Scientist: The target is the DUF3224 domain-containing protein from the Terrabacteria group; the sequence may be only one domain of it.
Target: MTTTHATGTVASTSWEEAEYSEAEGHAKLTQAHVTNRYQGEIEGDGTLEYLMAYENDEHATFIGMERITGRLGGRSGSFVLQHHGTYHDGIVTGAWSVVSGSGRGELLQLSGAGGYRWEGRADGTMPFTLDYSLDEPA
Starting antibody Fv, VH then VL, each chain numbered sequentially: VH: EVQLVQSGAEVKKPGESLRISCKGSGYTFTDYVISWVRQMPGKGLEWMGRIYIGNSKINYSPSFQGHVTLSADKSISTAYLQWSSLKASDTAIYYCARGAVMWPGVFESWGQGTLVTVSS VL: DIQMTQSPSSLSASVGDRVTITCRASQSIGKFLNWYQQKPGKAPKLLIYAATDLQSGVPSRFSGRLSGTDFTLTISSLQPEDFATYYCQQFRRTSWTFGQGTKVEIK

Predicted starting complex, target first:
């Protein structure tokens, strides 16, 4: 089994967020529709849906599903990443894993996990990691 | 190099329409947000509104809602600020500025400004 | 709207002086504040973003600080090219606002 370490940057290219549940004295719940552009060892575009739970304006927990279409380590295809993480005082810490069976094209047997941490950059880019494997067919 | 190049100075009369432009180069235009900022003679800076180029979402400052229109033409990497009926109080310099989608309010790059003079 | 109150409106200083400009937000904005420099006839230039982070290419004599809703821009040793007007700008919410500006003039 071979695990390959992929790195790069991602920048959101659109972000539309709307509250879907609000109650006095309770966490605000939102849905965000996000598009992303990946550069580096992932090259392509992502379409992401987040669900956000805000404890307050400075603290939130989120989950999401993102389909990425493009190239991973030079292999063309698409795959889905499951995200989870937190926003805490301007810092985003996220973890992601490849959804089992989601790979397409040259990525059919893709598995992997990684994450990202964003501390704020004026250019809007965020570094990521993905440690991935492609199992050989029998 | 990121550049925002605005259209030239304009001299207009009250009641006339006007559209000024801001052309982006050196980057993927559709990945960013363009804001417009007014500076009246001898005064400070006022944010007027923004347009997310990729999805055409527009938000206006409350002070400018209904007074101007923002738009863009992705095919020529150009954003526009438009008045349907100019007033003398629209005399100002107008800047375009670029922001990233994640932090659209950080104006990292600016156009050179367009002087609009509205007088009888 | 979040109002930004900037002080002083103007100041006179000499080359080499330490200059401090203050900006106060009408409500909590966290670190979501930028500082810009504008010279006569020129577009504004980003100096500091997120209250404390120096923009690439900006000299280290510029620094930013926050405490609660109070923000300061400091020029540790004023240079001839620093005579300009300085603006703070908040970007916390969906409607962004600038302070009224501080003109730094040669004494």
């Amino acid at each position: 089994m071979t695990t390959t370490h992929a790195t790069g940057t991602v920048a959101s290219t659109s972000w539309e967020e709307a509250e879907y549940s609000e109650a006095e004295g309770h966490a605000k719940l939102t849905q965000a529709h996000v598009t992303n552009r990946y550069q580096g060892e992932i090259e392509g575009d992502g379409t992401l849906e987040y669900l956000m739970a805000y404890e307050n304006d400075e603290h939130a927990t989120f989950i999401g599903m993102e389909r990425i279409t493009g190239r991973l380590g030079g292999r063309s295809g698409s795959f889905v990443l499951q995200h989870h993480g937190t926003y805490h005082d301007g810092i985003v810490t996220g973890a992601w894993s490849v959804v089992s069976g989601s790979g397409r094209g040259e990525l059919l047997q893709l598995s992997g996990a990684g994450g990202y941490r964003w501390e704020g950059r004026a250019d809007g880019t965020m570094p990521f990691t993905l440690d991935y494997s492609l199992d050989e067919p029998a | 190099e990121v550049q925002l190049v605005q259209s030239g100075a304009e001299v207009k009369k009250p009641g006339e329409s006007l559209r000024i432009s801001c052309k982006g180069s050196g980057y993927t235009f559709t990945d960013y947000v363009i804001s417009w900022v007014r500076q009246m003679p001898g005064k400070g800076l006022e944010w007027m509104g923004r347009i997310y180029i990729g999805n055409s979402k527009i938000n206006y400052s409350p002070s400018f809602q209904g007074h101007v229109t923002l738009s863009a033409d992705k095919s020529i990497s150009t954003a526009y600020l438009q008045w349907s009926s100019l007033k003398a109080s629209d005399t100002a310099i107008y800047y375009c500025a670029r922001g990233a989608v994640m932090w659209p309010g950080v104006f990292e790059s600016w156009g050179q400004g367009t002087l609009v003079t509205v007088s009888s | 709207d979040i109002q930004m109150t900037q002080s002083p409106s103007s100041l006179s200083a000499s080359v080499g002086d330490r200059v401090t400009i203050t900006c106060r937000a009408s409500q909590s904005i966290g670190k979501f504040l930028n500082w810009y420099q504008q010279k006569p006839g020129k577009a504004p230039k980003l100096l500091i973003y997120a209250a404390t982070d120096l923009q690439s290419g900006v000299p280290s004599r510029f620094s930013g600080r926050l405490s609660g809703t109070d923000f300061t821009l400091t020029i540790s040793s004023l240079q001839p090219e620093d005579f300009a007007t300085y603006y703070c700008q908040q970007f916390r919410r969906t409607s962004w606002t600038f302070g009224q500006g501080t003109k730094v003039e040669i004494k």
Nobody has measured binding here: the structures and the effects of each change alike come from a structure prediction model.

Scientist: Take this Fv as the template. Suppose VH W103I and VL Y49E were introduced together. What would happen to its binding?

Colleague: It would probably weaken greatly, so the template stays as it is. In the template, W103 in CDR-H3 lies against the target's W118, G120 and R121, while Y49, a VL framework residue, covers R121 and A122. The model can't place either replacement with confidence. Losing two broad aromatic surfaces may be the reason, but the pair doesn't show which loss matters more.

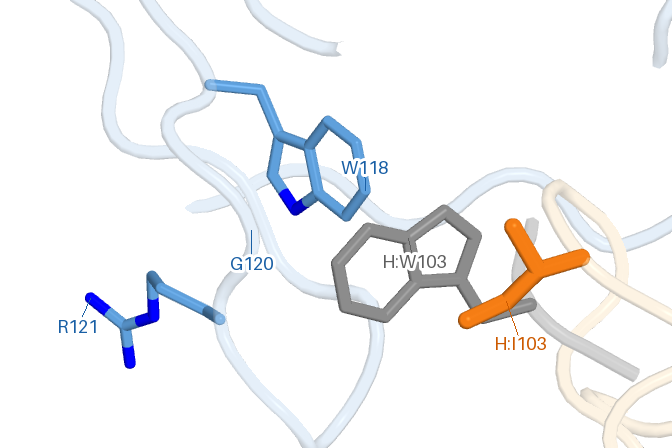
Close-up of VH W103I with the target's W118, G120 and R121; the old side chain is gray, the new one orange and the target residues blue. In every panel, a dashed line is a polar contact in that particular model; the description keeps to bonds found in a majority of the models.

Scientist: How does the design with VH V106W and VL R92G compare with the template in its affinity for the target?

Colleague: It is predicted to fall far short, and the template is unchanged. V106, in CDR-H3, rests on the target's A122. R92, in CDR-L3, only grazes D57, E58 and Y87. Neither new residue gets a reliable position in the model. Tryptophan is much larger than valine and may not fit beside A122, though R92G could share the blame.

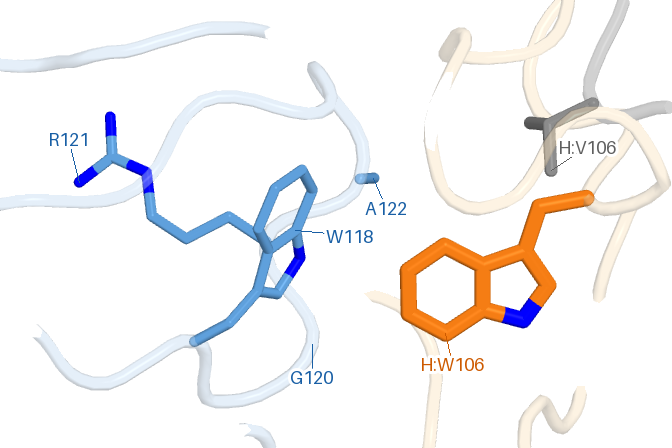
Close-up of VH V106W with the target's W118, G120, R121 and A122.

Scientist: If VH T28L and VH D31A were the only differences from the template, would binding remain the same?

Colleague: No, the prediction is a large decrease, and the template is kept. Both residues are in CDR-H1. D31 touches the target's T13 and forms a salt bridge with R37; T28 has only marginal contact with R37. Alanine has no charge to offer R37, which is a likely part of the problem. The modelled positions of L28 and A31 are too uncertain to say more, and leucine isn't tested alone here.

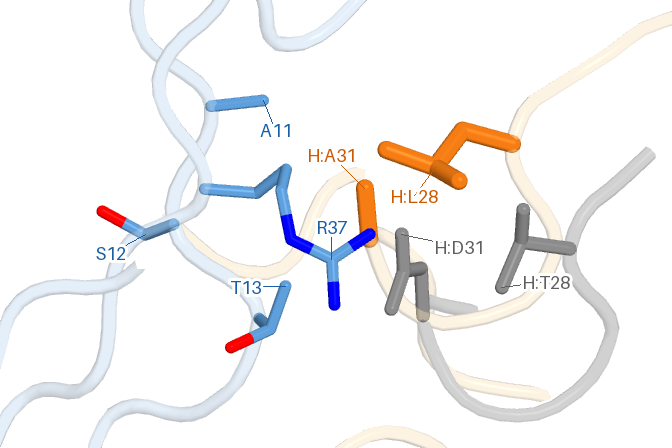
Close-up of VH D31A and T28L with the target's A11, S12, T13 and R37.

Scientist: Is VL K31N bad news for the binding of the binder?

Colleague: Yes, it's predicted to be bad news, though less severe than the pairs so far. The template keeps K31. That lysine, in CDR-L1, hydrogen-bonds to the backbone of the target's E119, and N31 makes no lasting contact. Asparagine is shorter, so it may simply not reach. Two contacts appear elsewhere, VH N55 with E16 and VL F32 with G90, but they don't seem to make up for the loss.

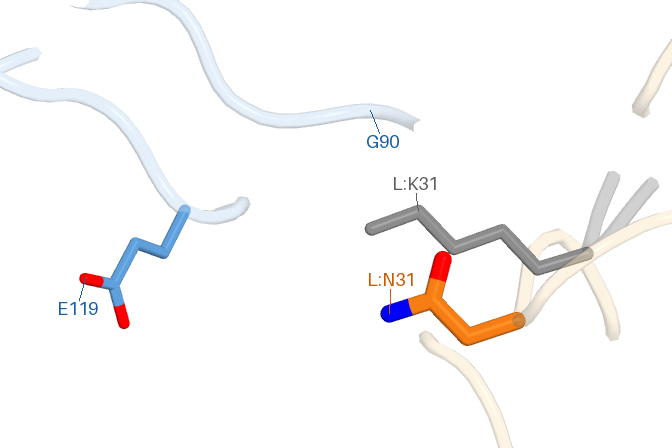
Close-up of VL K31N with the target's G90 and E119.

Scientist: Suppose VH N55S and VL R92M were introduced into the template. What would happen to its binding?

Colleague: It would be expected to weaken greatly, so neither is carried forward. N55, in CDR-H2, sits against the target's S14. S55 instead contacts E16 and hydrogen-bonds to it, and M92 settles on E58. Those are gains on paper, so the contacts alone don't explain such a large drop. One possible factor is that methionine removes a positive charge close to the acidic D57 and E58.

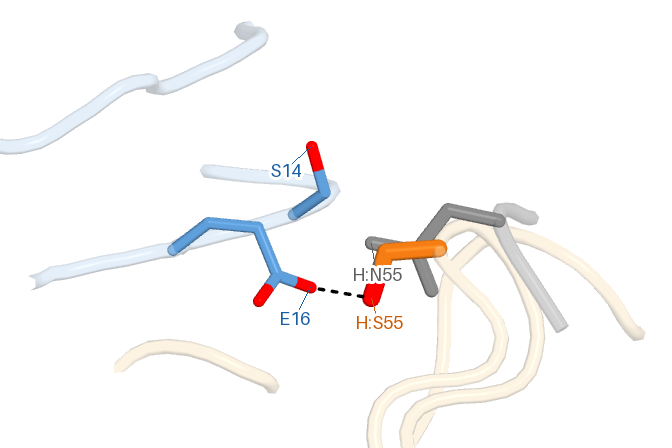
Close-up of VH N55S with the target's S14 and E16.

Scientist: How would VL K31L with VL Y49I compare with the template in affinity?

Colleague: It falls far short in the prediction, and the template stays put. K31's hydrogen bond to the E119 backbone and Y49's contact with R121 and A122 are both at stake. Leucine can't form that hydrogen bond through its side chain, and isoleucine has no aromatic ring. Either change could contribute; neither new side chain is placed confidently.

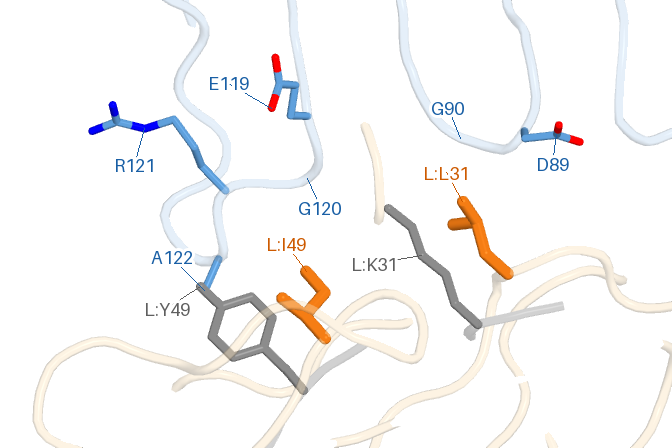
Close-up of VL Y49I and K31L with the target's D89, G90, E119, G120, R121 and A122.

Scientist: If VH N55R and VL F32M were the only differences from the template, would binding hold steady?

Colleague: No, it would be predicted to decrease greatly, and the template is retained. N55 touches the target's S14, whereas F32, in CDR-L1, has only slight contact with Y87. Both replacements lack a dependable modelled position. Arginine's positive charge might look attractive near E16, but its greater size may be hard to accommodate beside S14. The two effects can't be separated.

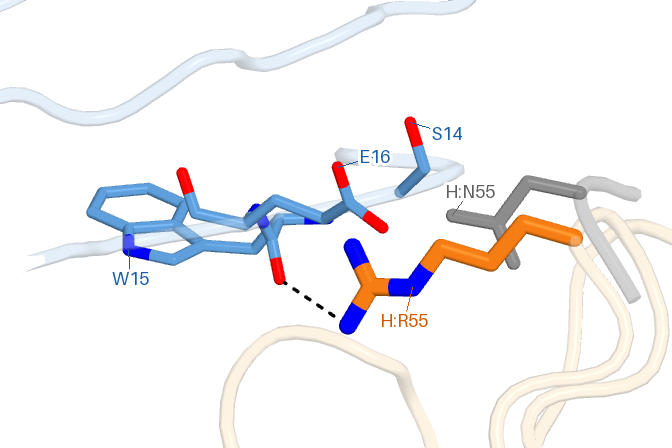
Close-up of VH N55R with the target's S14, W15 and E16.

Scientist: What about VH N55E together with VL Y49I: is that bad news for binding?

Colleague: Yes, very bad news by prediction, so N55 and Y49 remain in the template. The contacts at risk are N55 with S14, and Y49 with R121 and A122. A negative E55 near the target's E16 could be repelled, but Y49I also takes away an aromatic ring. With neither new residue confidently placed, the damage can't be assigned to one of them.

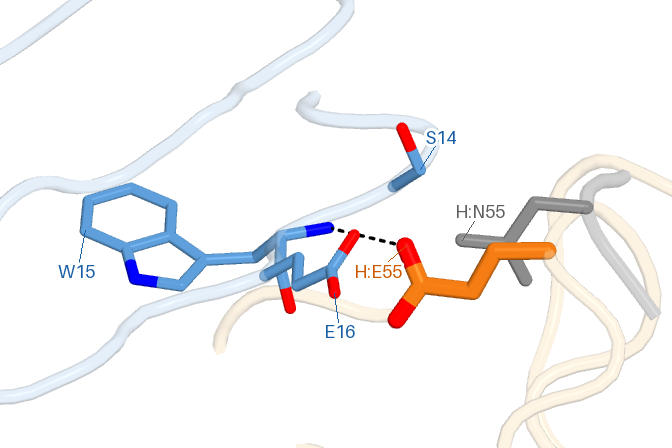
Close-up of VH N55E with the target's S14, W15 and E16.

Scientist: Suppose VH T28I alone were introduced. What would happen to binding?

Colleague: It would likely improve, and I28 joins the template. T28 has little more than a glancing contact with the target's R37; I28 lies firmly against it. Isoleucine's larger nonpolar side chain probably covers the carbon part of R37 better, while D31 nearby can still pair with its charge.

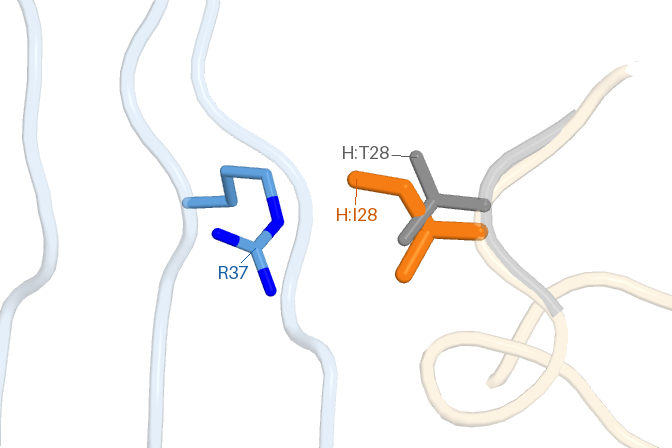
Close-up of VH T28I with the target's R37.

Scientist: With I28 in place, how does VH A100F compare with the template?

Colleague: It is predicted to fall far short, so A100 stays. This CDR-H3 alanine just brushes the target's A122, D123 and G124, and F100 makes fuller contact with all three. But other VH contacts disappear: I28 with R37, V106 with A122, and E108 with D123. The bulky ring may gain its own contacts at its neighbors' expense.

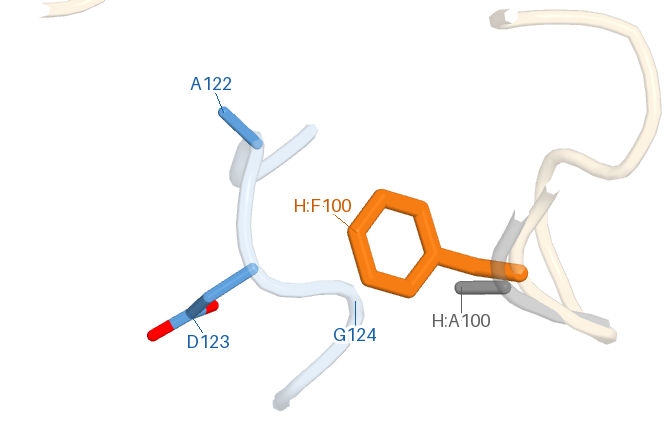
Close-up of VH A100F with the target's A122, D123 and G124.

Scientist: If VH M102R and VL K31R were the only differences from the template, would binding remain the same?

Colleague: No, it would be predicted to increase, and both arginines enter the template. In CDR-H3, M102 contacts the target's S12, W15 and W118. R102 gives up W15, keeps S12 and W118, adds G124 and M126, and hydrogen-bonds to S12. R31 preserves the lysine's bond to the E119 backbone. The visible gain is at 102, perhaps because arginine is long and polar, but the pair doesn't prove that R102 deserves all the credit.

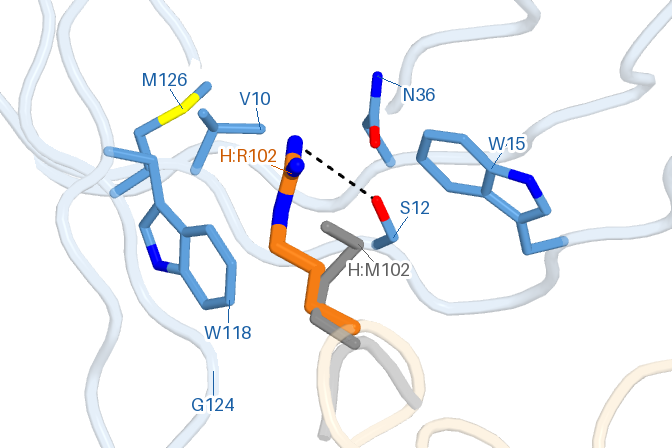
Close-up of VH M102R with the target's V10, S12, W15, N36, W118, G124 and M126.

Scientist: Is VL R31H bad news for this new template?

Colleague: Yes, binding is predicted to weaken, and R31 is kept. Its hydrogen bond to the E119 backbone vanishes, leaving H31 with only faint contact with the target's D89 and G90. Histidine is shorter than arginine, so reach is again a plausible explanation.

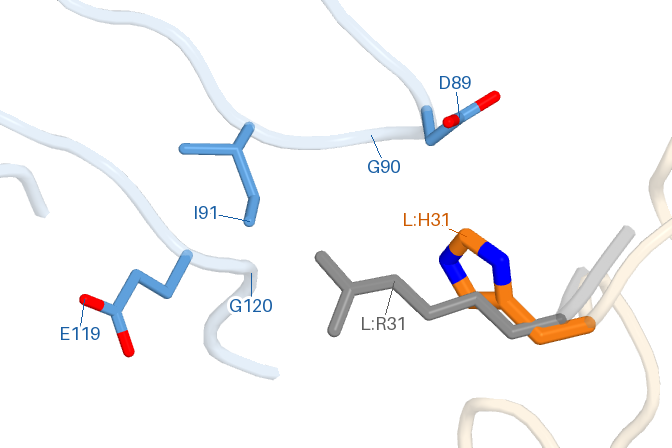
Close-up of VL R31H with the target's D89, G90, I91, E119 and G120.

Scientist: Suppose VH Y52Q and VH E108N were introduced together. What would happen to binding?

Colleague: It would likely improve, so Q52 and N108 are carried forward. Y52, in CDR-H2, has no stable contact with the target; Q52 rests on S14 and hydrogen-bonds to the W15 backbone. In CDR-H3, E108 lies against A122 and D123, while N108 hydrogen-bonds to the A122 backbone. Removing a negative charge beside D123 may also help. Both sites gain a bond, and their shares can't be separated.

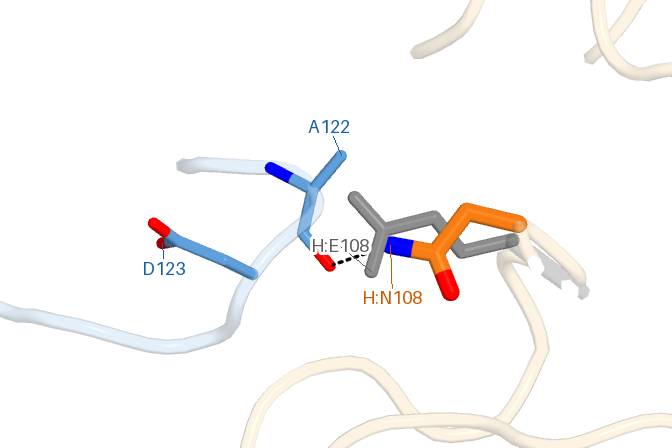
Close-up of VH E108N with the target's A122 and D123.

Scientist: How does VH R102Y compare with the template in affinity?

Colleague: It is predicted to fall short, and R102 remains. Y102 still contacts the target's W118 and picks up W15 and V92, but it loses S12, including the hydrogen bond, along with G124 and M126. W103 also loses its contact with R121. An aromatic ring seems a poor substitute here for arginine's long, charged side chain.

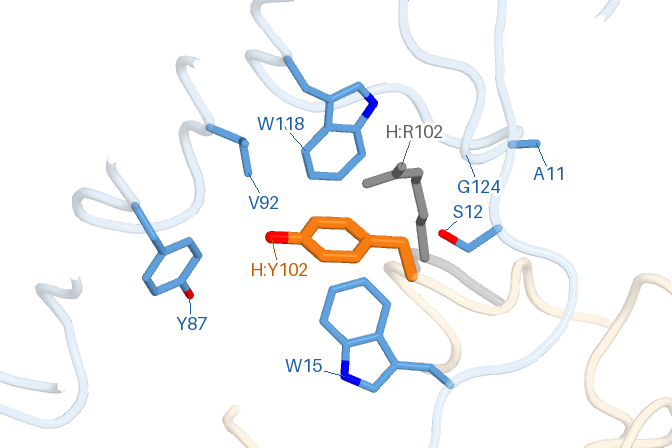
Close-up of VH R102Y with the target's A11, S12, W15, Y87, V92, W118 and G124.

Scientist: If VL Q55M and VL R93H were the only differences, would binding remain the same?

Colleague: Yes, roughly the same by prediction, so the template isn't replaced. In CDR-L2, Q55 barely meets the target's A122, and M55 sits squarely on it. In CDR-L3, R93 contacts D57 and forms salt bridges with D57 and E58; H93 only skims D57. VH R102 also loses G124, and W103 loses R121. The gain at 55 may offset some of this, but the contacts don't fully explain the even result.

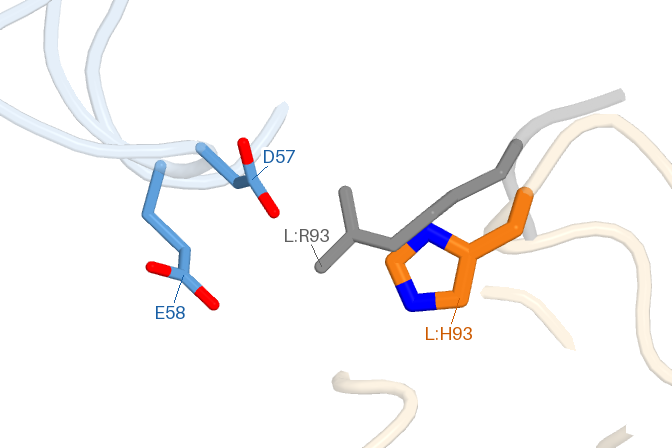
Close-up of VL R93H with the target's D57 and E58.

Scientist: Which design is the overall best, then, and what does it teach about this target?

Colleague: The best is the template with VH T28I, Y52Q, M102R and E108N plus VL K31R, predicted to bind far better than the starting Fv.
Final VH and VL: VH: EVQLVQSGAEVKKPGESLRISCKGSGYIFTDYVISWVRQMPGKGLEWMGRIQIGNSKINYSPSFQGHVTLSADKSISTAYLQWSSLKASDTAIYYCARGAVRWPGVFNSWGQGTLVTVSS VL: DIQMTQSPSSLSASVGDRVTITCRASQSIGRFLNWYQQKPGKAPKLLIYAATDLQSGVPSRFSGRLSGTDFTLTISSLQPEDFATYYCQQFRRTSWTFGQGTKVEIK

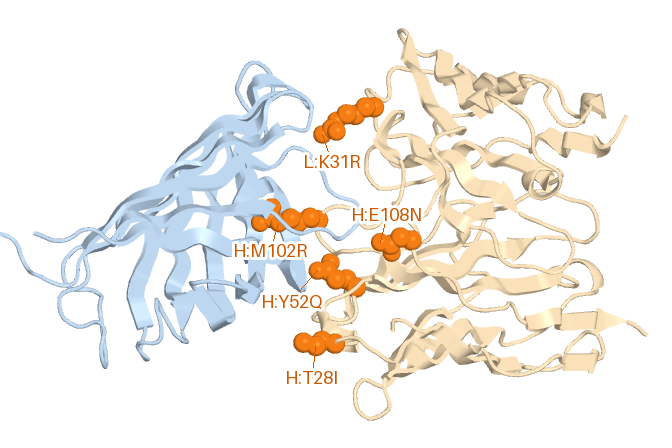
The whole final complex, with the target pale blue, the binder pale orange and the side chains that differ from the start shown as orange spheres.

Scientist: What should a binder offer this target?

Colleague: The predictions favor a nonpolar I28 against R37, with the acidic D31 beside it for the salt bridge. They favor a long, positively charged residue at VL 31 to reach the E119 backbone; asparagine and histidine each fail there alone. At VH 102, arginine suits S12 and its surroundings better than tyrosine, and its advantage over methionine is likely but was seen only alongside K31R.

Polar, uncharged Q52 and N108 are favored as a pair, for the backbones of W15 and A122. Keeping N55 against S14 is prudent, since every design that changes it does much worse, though always with a second substitution. The same caution applies to aromatic W103 and Y49 around R121, and to small V106 on A122.

Avoid a bulky ring at VH 100: more contact there comes with losses elsewhere. Positive charge at VL 92 and 93 suits the acidic D57 and E58, but R93 looks replaceable, at least when Q55M comes with it.